The target is a DUF6527 family protein from an unclassified Paenibacillus.

Target sequence: MILHPIEWSAGEKAWRFFCPGCKQFHPIVEGQWQFNGDMERPTFSPSLLVGAGTNEVCHSFIVDGKIQYLSDCFHELAGSTVDMPHSERKGMK

Starting minibinder: GLYELYKEAQEAIDEYNAEEAEKVVREMIREIRRENRGRSRSYEAALEIAKELLELLKKDISDEKKRDEALDLLDIIFALLFVRPVQ

Co-folded model of the target and the binder:
């Protein structure tokens, strides 16, 4: 799966996807982003800023099933674009 | 800080270590309260989810499904505290 649903008591929709740059999952809660509803080629608008104020900042656009990393990412994929990977939730730390 | 506590909680839950996870989540709850000086909606929501996570951890996370439920709640906490829309 590219997007993995998160089930939680509040009933709001949320998802996670695997970020190859951070080598961990990033969660997204609906309502703060607009989602195109495409589970195979997701677009979320606007960008995602993960870990602001930490030493592990990851800033990206999620467009048409791709992760477009900005240059301020802490990891080696900064500034590049990659396909969102298919992943299994259990195997990711 | 909360970022490091999140990482510690994730590792403990990944390893099915409910006792360590409970200890870390209790510390997270204390820290969320300390940092919530402005009474932020995100911090209030994260606090409520952290309480739910703590109750889940007390019950048992020994099977994969229950462990995954705990990781799901932890991910929501992280989303509320550390994932933001920009532009």
């Amino acid at each position: 799966m590219i997007l993995h649903p998160i089930e939680w008591s509040a009933g709001e929709k949320a998802w996670r996807f695997f970020c190859p740059g951070c080598k961990q999952f990033h969660p997204i809660v609906e309502g703060q982003w607009q989602f195109n509803g495409d589970m195979e080629r997701p677009t979320f608008s606007p960008s995602l800023l993960v870990g602001a104020g930490t030493n592990e900042v990851c800033h990206s656009f999620i467009v048409d099933g791709k992760i477009q990393y900005l240059s301020d990412c802490f990891h080696e994929l900064a500034g590049s674009t990659v396909d969102m990977p298919h992943s299994e939730r259990k195997g990711m730390k | 800080g909360l970022y490091e506590l999140y990482k510690e909680a994730q590792e403990a839950i990944d390893e099915y270590n409910a006792e360590e996870a409970e200890k870390v989540v209790r510390e997270m709850i204390r820290e969320i309260r300390r940092e919530n000086r402005g009474r932020s909606r995100s911090y209030e929501a994260a606090l409520e989810i952290a309480k739910e996570l703590l109750e889940l951890l007390k019950k048992d996370i020994s099977d994969e499904k229950k462990r995954d439920e705990a990781l799901d709640l932890l991910d929501i906490i992280f989303a509320l505290l550390f994932v933001r829309p920009v532009q």

Every structure and outcome here is computed, so the verdicts reflect predicted interface quality, not measured affinity.

## Design 1

How does Y3W+L71N+V83L+R84A compare with the starting binder?

Prediction: It underperforms in silico. On the binder's terminal strand, L83 still packs against target W33 and V50 but loses P27, so valine may fit better there. A84 keeps its backbone hydrogen bond to target L49, which needs no particular side chain. In helix 1, W3 retains tyrosine's contacts and adds target G51.

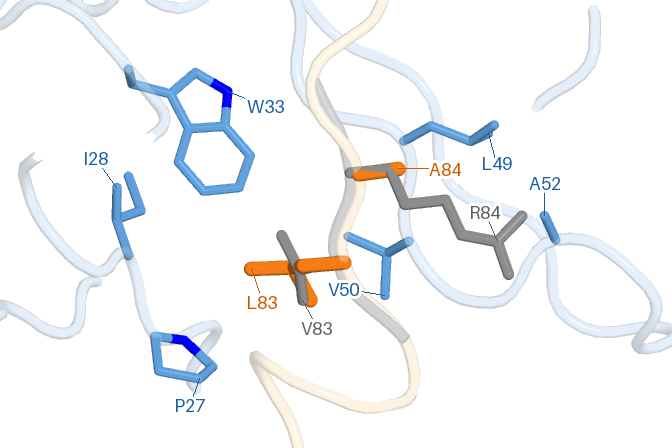
V83L and R84A near target P27, W33, L49 and V50, with old side chains gray, new ones orange and target residues blue. These views use one predicted model apiece and draw its polar contacts as dashes; the text counts only contacts that most of the models share.

## Design 2

What does Q10F+E52M+D72E+V86T do to the starting binder?

Prediction: It is predicted to diminish binding sharply. In helix 4, E72 keeps aspartate's charge but loses the salt bridges to target R16 and R89. M52, in helix 3, gives up a hydrogen bond to target S9. These losses may outweigh the new hydrogen bonds from T86 to target S47 and H59.

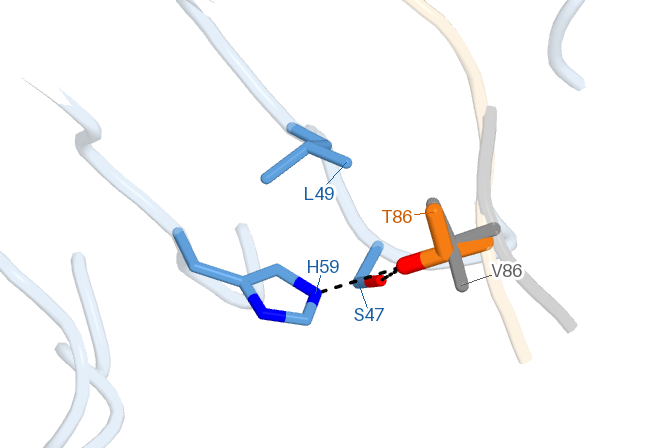
V86T beside target S47, L49 and H59.

## Design 3

How does the starting binder fare with D14N+D72N+F78L+R84M?

Prediction: The calculation disfavors it. Neutral N72 can hydrogen-bond to target R16 but cannot form salt bridges. Further along helix 4, the smaller L78 keeps target P27 and loses V50. M84 adds packing against target L49, apparently too little to compensate.

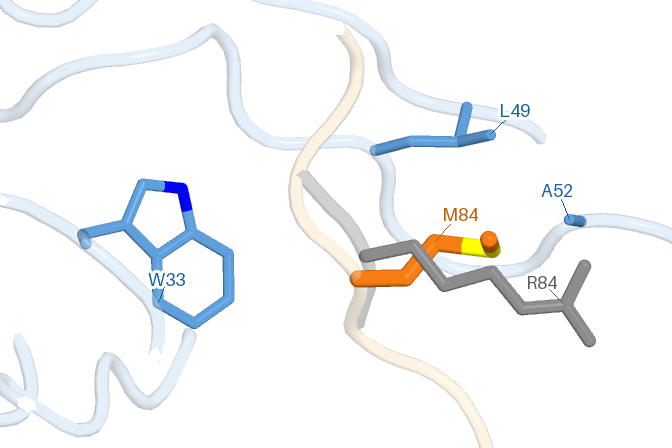
R84M near target W33, L49 and A52.

## Design 4

Does Y3N+R67Q+D75Y+P85T change the picture?

Prediction: It is about level by the score, so the start remains the running best. In helix 4, Y75 trades a salt bridge with target R16 for packing on I6, R16 and F25, while Q67 hydrogen-bonds to target K90. N3 loses most of tyrosine's contacts, and T85 drops target Q32 but bonds to the S47 backbone. Gains and losses may cancel.

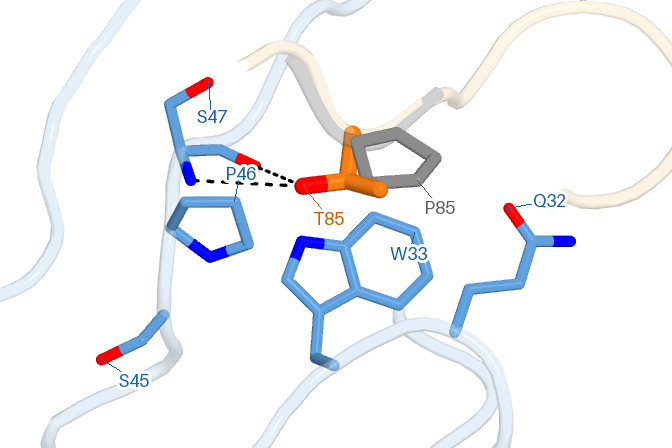
P85T near target Q32, W33, P46 and S47.

## Design 5

What happens with E64Q+D72E+A79W+V83I?

Prediction: This design is predicted to bind far more weakly. E72 keeps the salt bridge to target R16 but loses R89 and I6. Despite its bulk, W79 in helix 4 packs only on target P27, as alanine did. I83 adds target L48, yet the binder's D75 and P85 each lose some packing, perhaps because the larger side chains disturb the fit.

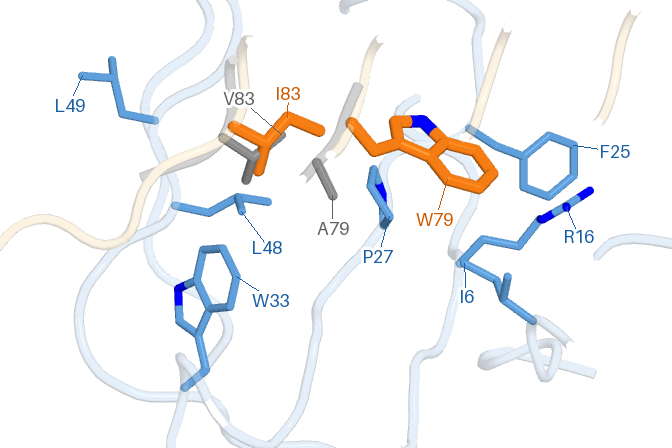
V83I and A79W near target P27, W33 and L48.

## Design 6

How does L71V+F82V, a pair of edits in helix 4, fare?

Prediction: It outperforms the start in silico and becomes the running best. L71 only grazed target R16, whereas V71 packs against target K90, which also gains hydrogen bonds from the binder's Y6 and Q10. V82 loses the backbone hydrogen bond to target G51, so the new hold on K90 is the likelier benefit, though neither edit is tested alone.

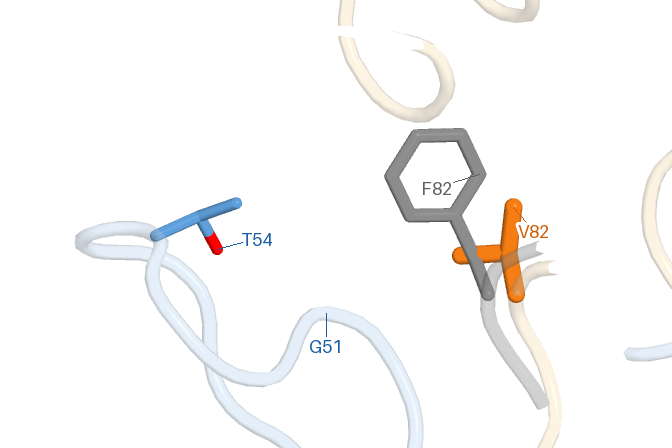
F82V beside target G51 and T54.

## Design 7

What does E19K+I61L+I76M+A79Y do to the running best?

Prediction: The calculation finds little difference, and the edits are not kept. Y79 reaches target Q32 and W33, beyond alanine's range, and M76 packs on target I6 and W8 as isoleucine did. The binder's Y3, however, loses packing on target T54 and its hydrogen bond to E56, possibly offsetting the gain.

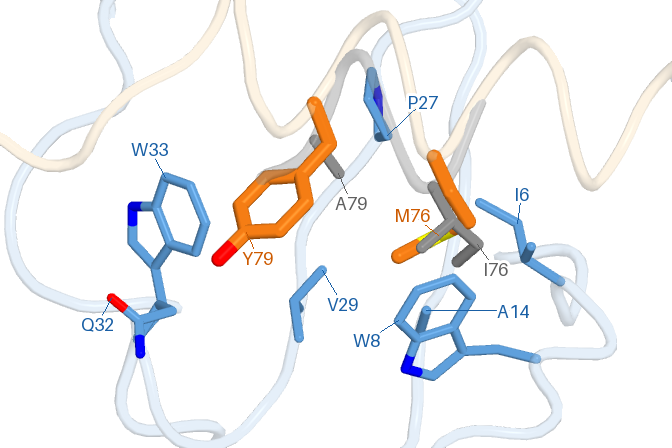
A79Y and I76M near target I6, W8, Q32 and W33.

## Design 8

How does Y3S+Y6I+S42Q+I76Y compare?

Prediction: It is markedly inferior by the score. Little S3 loses tyrosine's contacts with target G51, T54 and E56. The binder's I6 and Q42 give up hydrogen bonds to target K90 and Q32, respectively. In helix 4, Y76 keeps target W8 but loses target I6. The damage may be cumulative.

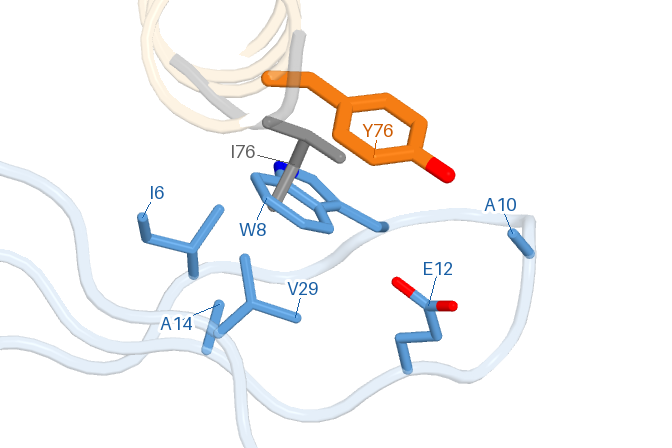
I76Y near target I6 and W8.

## Design 9

What comes of R67F+E69R+A79Y+V82F, all in helix 4?

Prediction: It is predicted to boost binding, and all four edits enter the running best. Y79 spreads across target W8, P27, V29 and W33, a largely nonpolar surface suited to an aromatic ring. Restored F82 regains the backbone bond to target G51 and packs on T54. R69 hydrogen-bonds to the backbone of target E7, while F67 removes a positive charge close to target R89. The credit cannot be divided, especially as A79Y also appeared in the unchanged outcome of design 7.

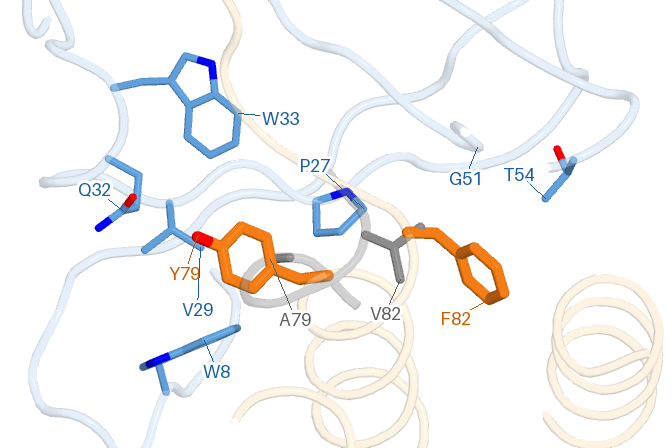
A79Y and V82F near target W8, P27, W33, G51 and T54.

## Design 10

How does the new running best respond to D14S+F78Y+Y79K+F82M?

Prediction: It is predicted to bind more weakly, in a shifted pose. K79 loses target W8, V29 and W33, plausibly because a charged chain is a poor substitute for a ring there. Y78 no longer packs on target P27 and V50, and the binder's helix 1 loses its contacts with target T54 and E56.

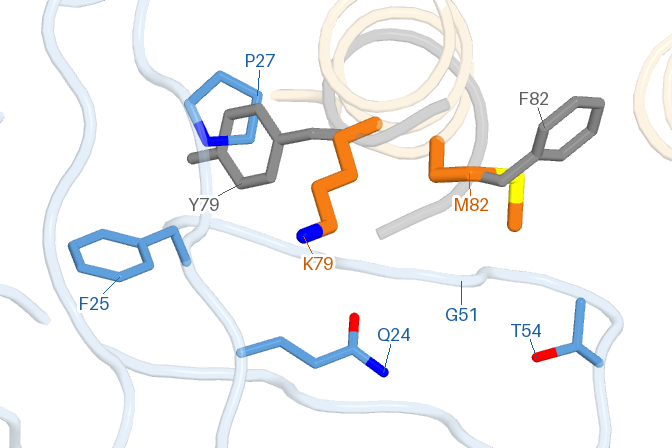
Y79K and F82M near target Q24, P27 and G51, with the old binder laid onto the new pose.

## Design 11

What is the effect of V71W+V86L?

Prediction: The enlarged pair is disfavored by the calculation. W71 adds target F25 and R89, and L86 keeps valine's contacts. Meanwhile, the salt bridge from the binder's D72 moves from target R89 to R16, and the binder's Y16 loses its hydrogen bond to target K90. Tryptophan may crowd this polar network.

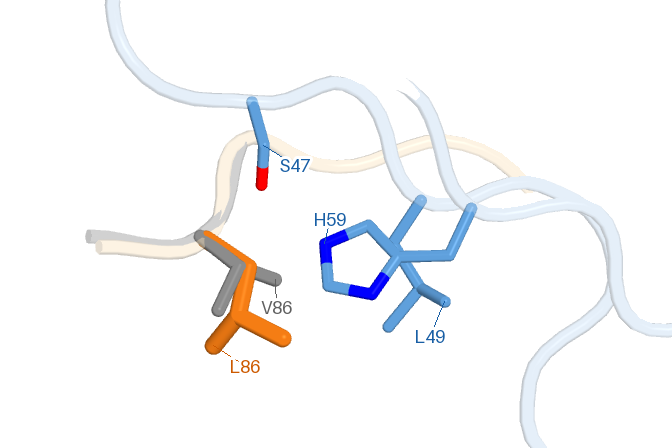
V86L beside target S47, L49 and H59.

## Design 12

Where does K7E+Y79F+R84I+P85K land?

Prediction: It underperforms the running best in silico. In helix 1, K7E replaces a salt bridge to target E56 with neighboring negative charges, a plausible cost despite a new hydrogen bond to target Q24. F79, I84 and K85 preserve their predecessors' contacts, although the binder's V83 loses target V50.

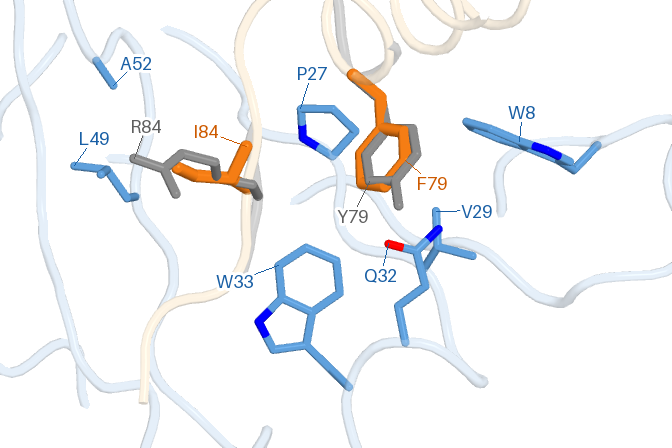
Y79F and R84I near target W8, P27, W33 and L49.

## Design 13

What about F82Q+R84V, where helix 4 meets the strand?

Prediction: The pair is inferior by the score. The backbone bonds to target G51 and L49 survive, but polar Q82 lacks the ring's packing on target T54, and the binder's V71 loses target K90. Backbone pairing alone seems not to capture what this segment contributes.

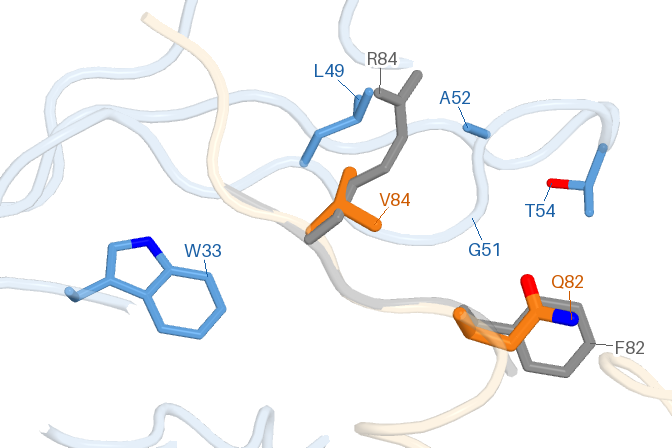
F82Q and R84V near target L49, G51 and T54.

## Design 14

How does K7R+V86I fare?

Prediction: Predicted binding is essentially unchanged, and the running best stands. R7 keeps the positive charge and the salt bridge to target E56. I86 retains the bonds to target S47 and packing on L49, and losing target H59 carries no evident cost.

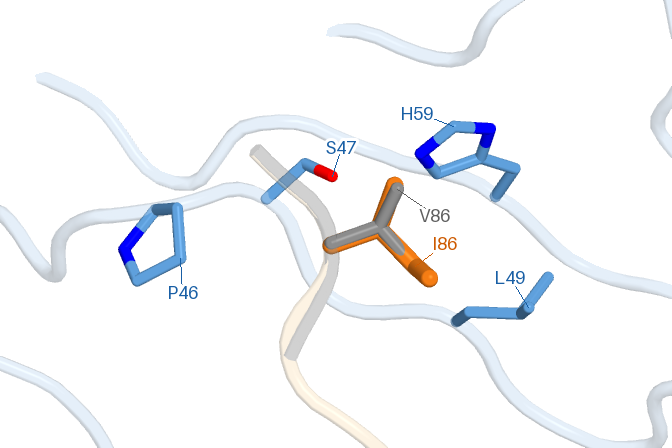
V86I near target S47, L49 and H59.

## Design 15

Does Y6I+Y16R make a difference?

Prediction: It ties in silico and is not carried forward. The binder's loop residue 16 loses its hydrogen bond and packing with target K90, while Y6 had little contact to lose. Either these contacts are dispensable, or gains such as the bond from binder Y3 to target E56 compensate.

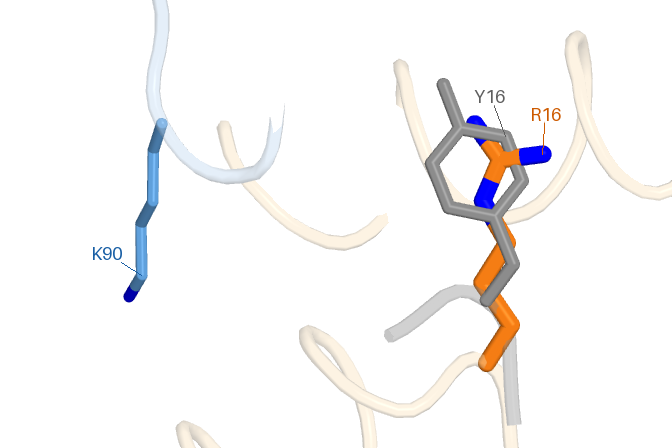
Y16R near target K90.

## Design 16

What follows from F78M+Y79E+V83W+R84M?

Prediction: The calculation strongly disfavors it and finds no reliable bound arrangement, so new contacts cannot be read. The original F78, Y79 and V83 together covered target W8, P27, V29, W33 and V50. Removing both rings, adding a charge and enlarging the valine plausibly spoils that nonpolar fit.

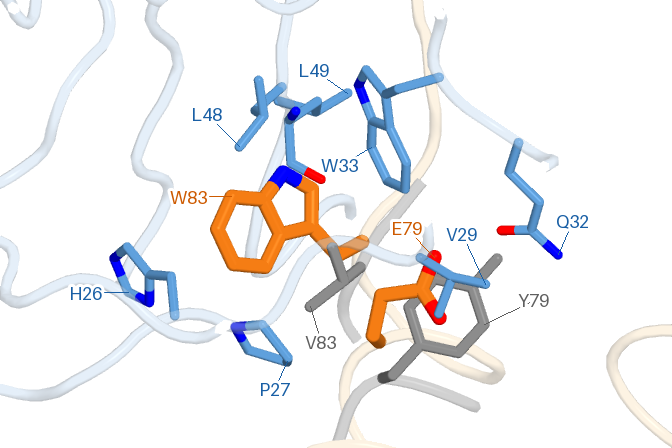
V83W and Y79E with target P27, V29 and W33.

## Design 17

How does Y6N+Q10L+D68W+D72V compare with the running best?

Prediction: It is predicted to diminish binding. In helix 4, both aspartates formed salt bridges with target R89. W68 packs on target I6, R16 and R89, and V72 on I6, but neither supplies a negative charge. The binder's E64 picks up a bridge to R89, apparently without making up for this or for the lost bonds to the target E7 backbone.

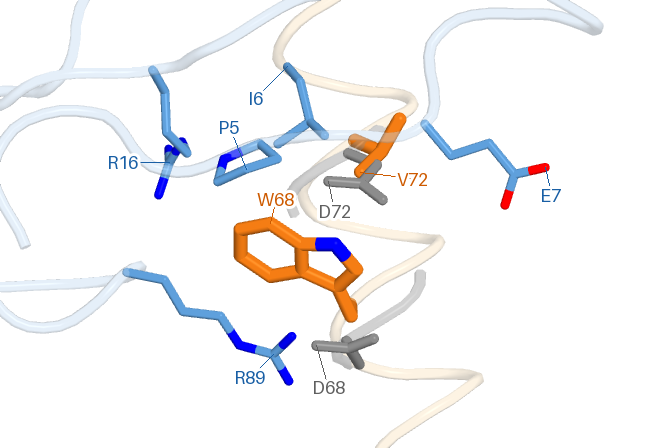
D72V and D68W near target I6, E7, R16 and R89.

## Design 18

What does F67L+Q87G do?

Prediction: The trimmed design is predicted to bind more weakly. At the binder's C-terminus, G87 gives up most of the packing on target P46 and may make the tail more flexible. L67, like phenylalanine, only brushes target K90, but the binder's Y16 loses its bond to K90 and V71 its packing on target R16.

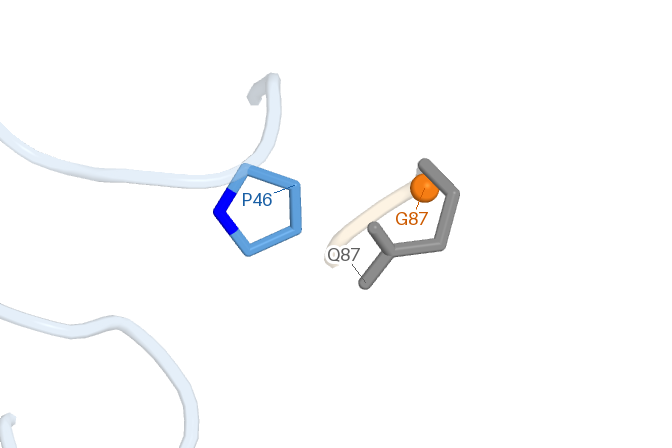
Q87G beside target P46.

## Design 19

How does D72E+P85S turn out?

Prediction: It underperforms in silico. E72 keeps aspartate's contacts, including the salt bridge to target R89, and S85 still packs on target W33 and P46. The binder's V86 loses target H59, but that was tolerated in design 14. The contacts do not explain this result.

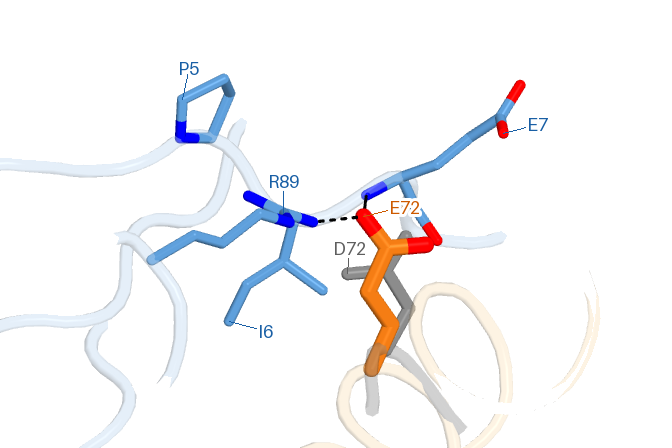
D72E near target I6, E7 and R89.

## What the predictions favor

Design 9 is the overall best. It carries R67F+E69R+L71V+A79Y relative to the start and is far superior by the score, with a confidently modelled interface.

Final sequence: GLYELYKEAQEAIDEYNAEEAEKVVREMIREIRRENRGRSRSYEAALEIAKELLELLKKDISDEKKFDRAVDLLDIIFYLLFVRPVQ

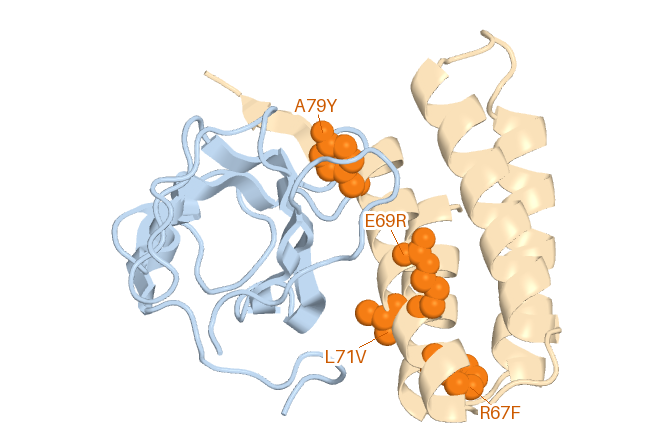
The final complex, with the target pale blue, the binder pale orange and side chains that differ from the start as orange spheres.

Because edits always came in groups, preferences at single positions are inferences. The predictions favor a nonpolar center: binder F78, Y79 and a compact V83 over target W8, P27, V29, W33 and V50, with binder I76 also against W8. Beside it, binder F82, R84 and V86 pair their backbones with target G51, L49 and S47, while P85 and Q87 cover target P46.

Around this center, they favor aspartates at binder 68 and 72 facing target R89, a modest valine at 71 against target R16 and K90, and R69 reaching the target E7 backbone. Binder 7 suits lysine or arginine opposite target E56. Binder 75 appears more tolerant, as does isoleucine at 86.

The calculations argue against a charge at binder 79, a negative charge at 7, and extra bulk at 71 or 83. Every design that replaces D72, F78, V83 or R84 is predicted to bind more weakly, even when the replacement looks conservative.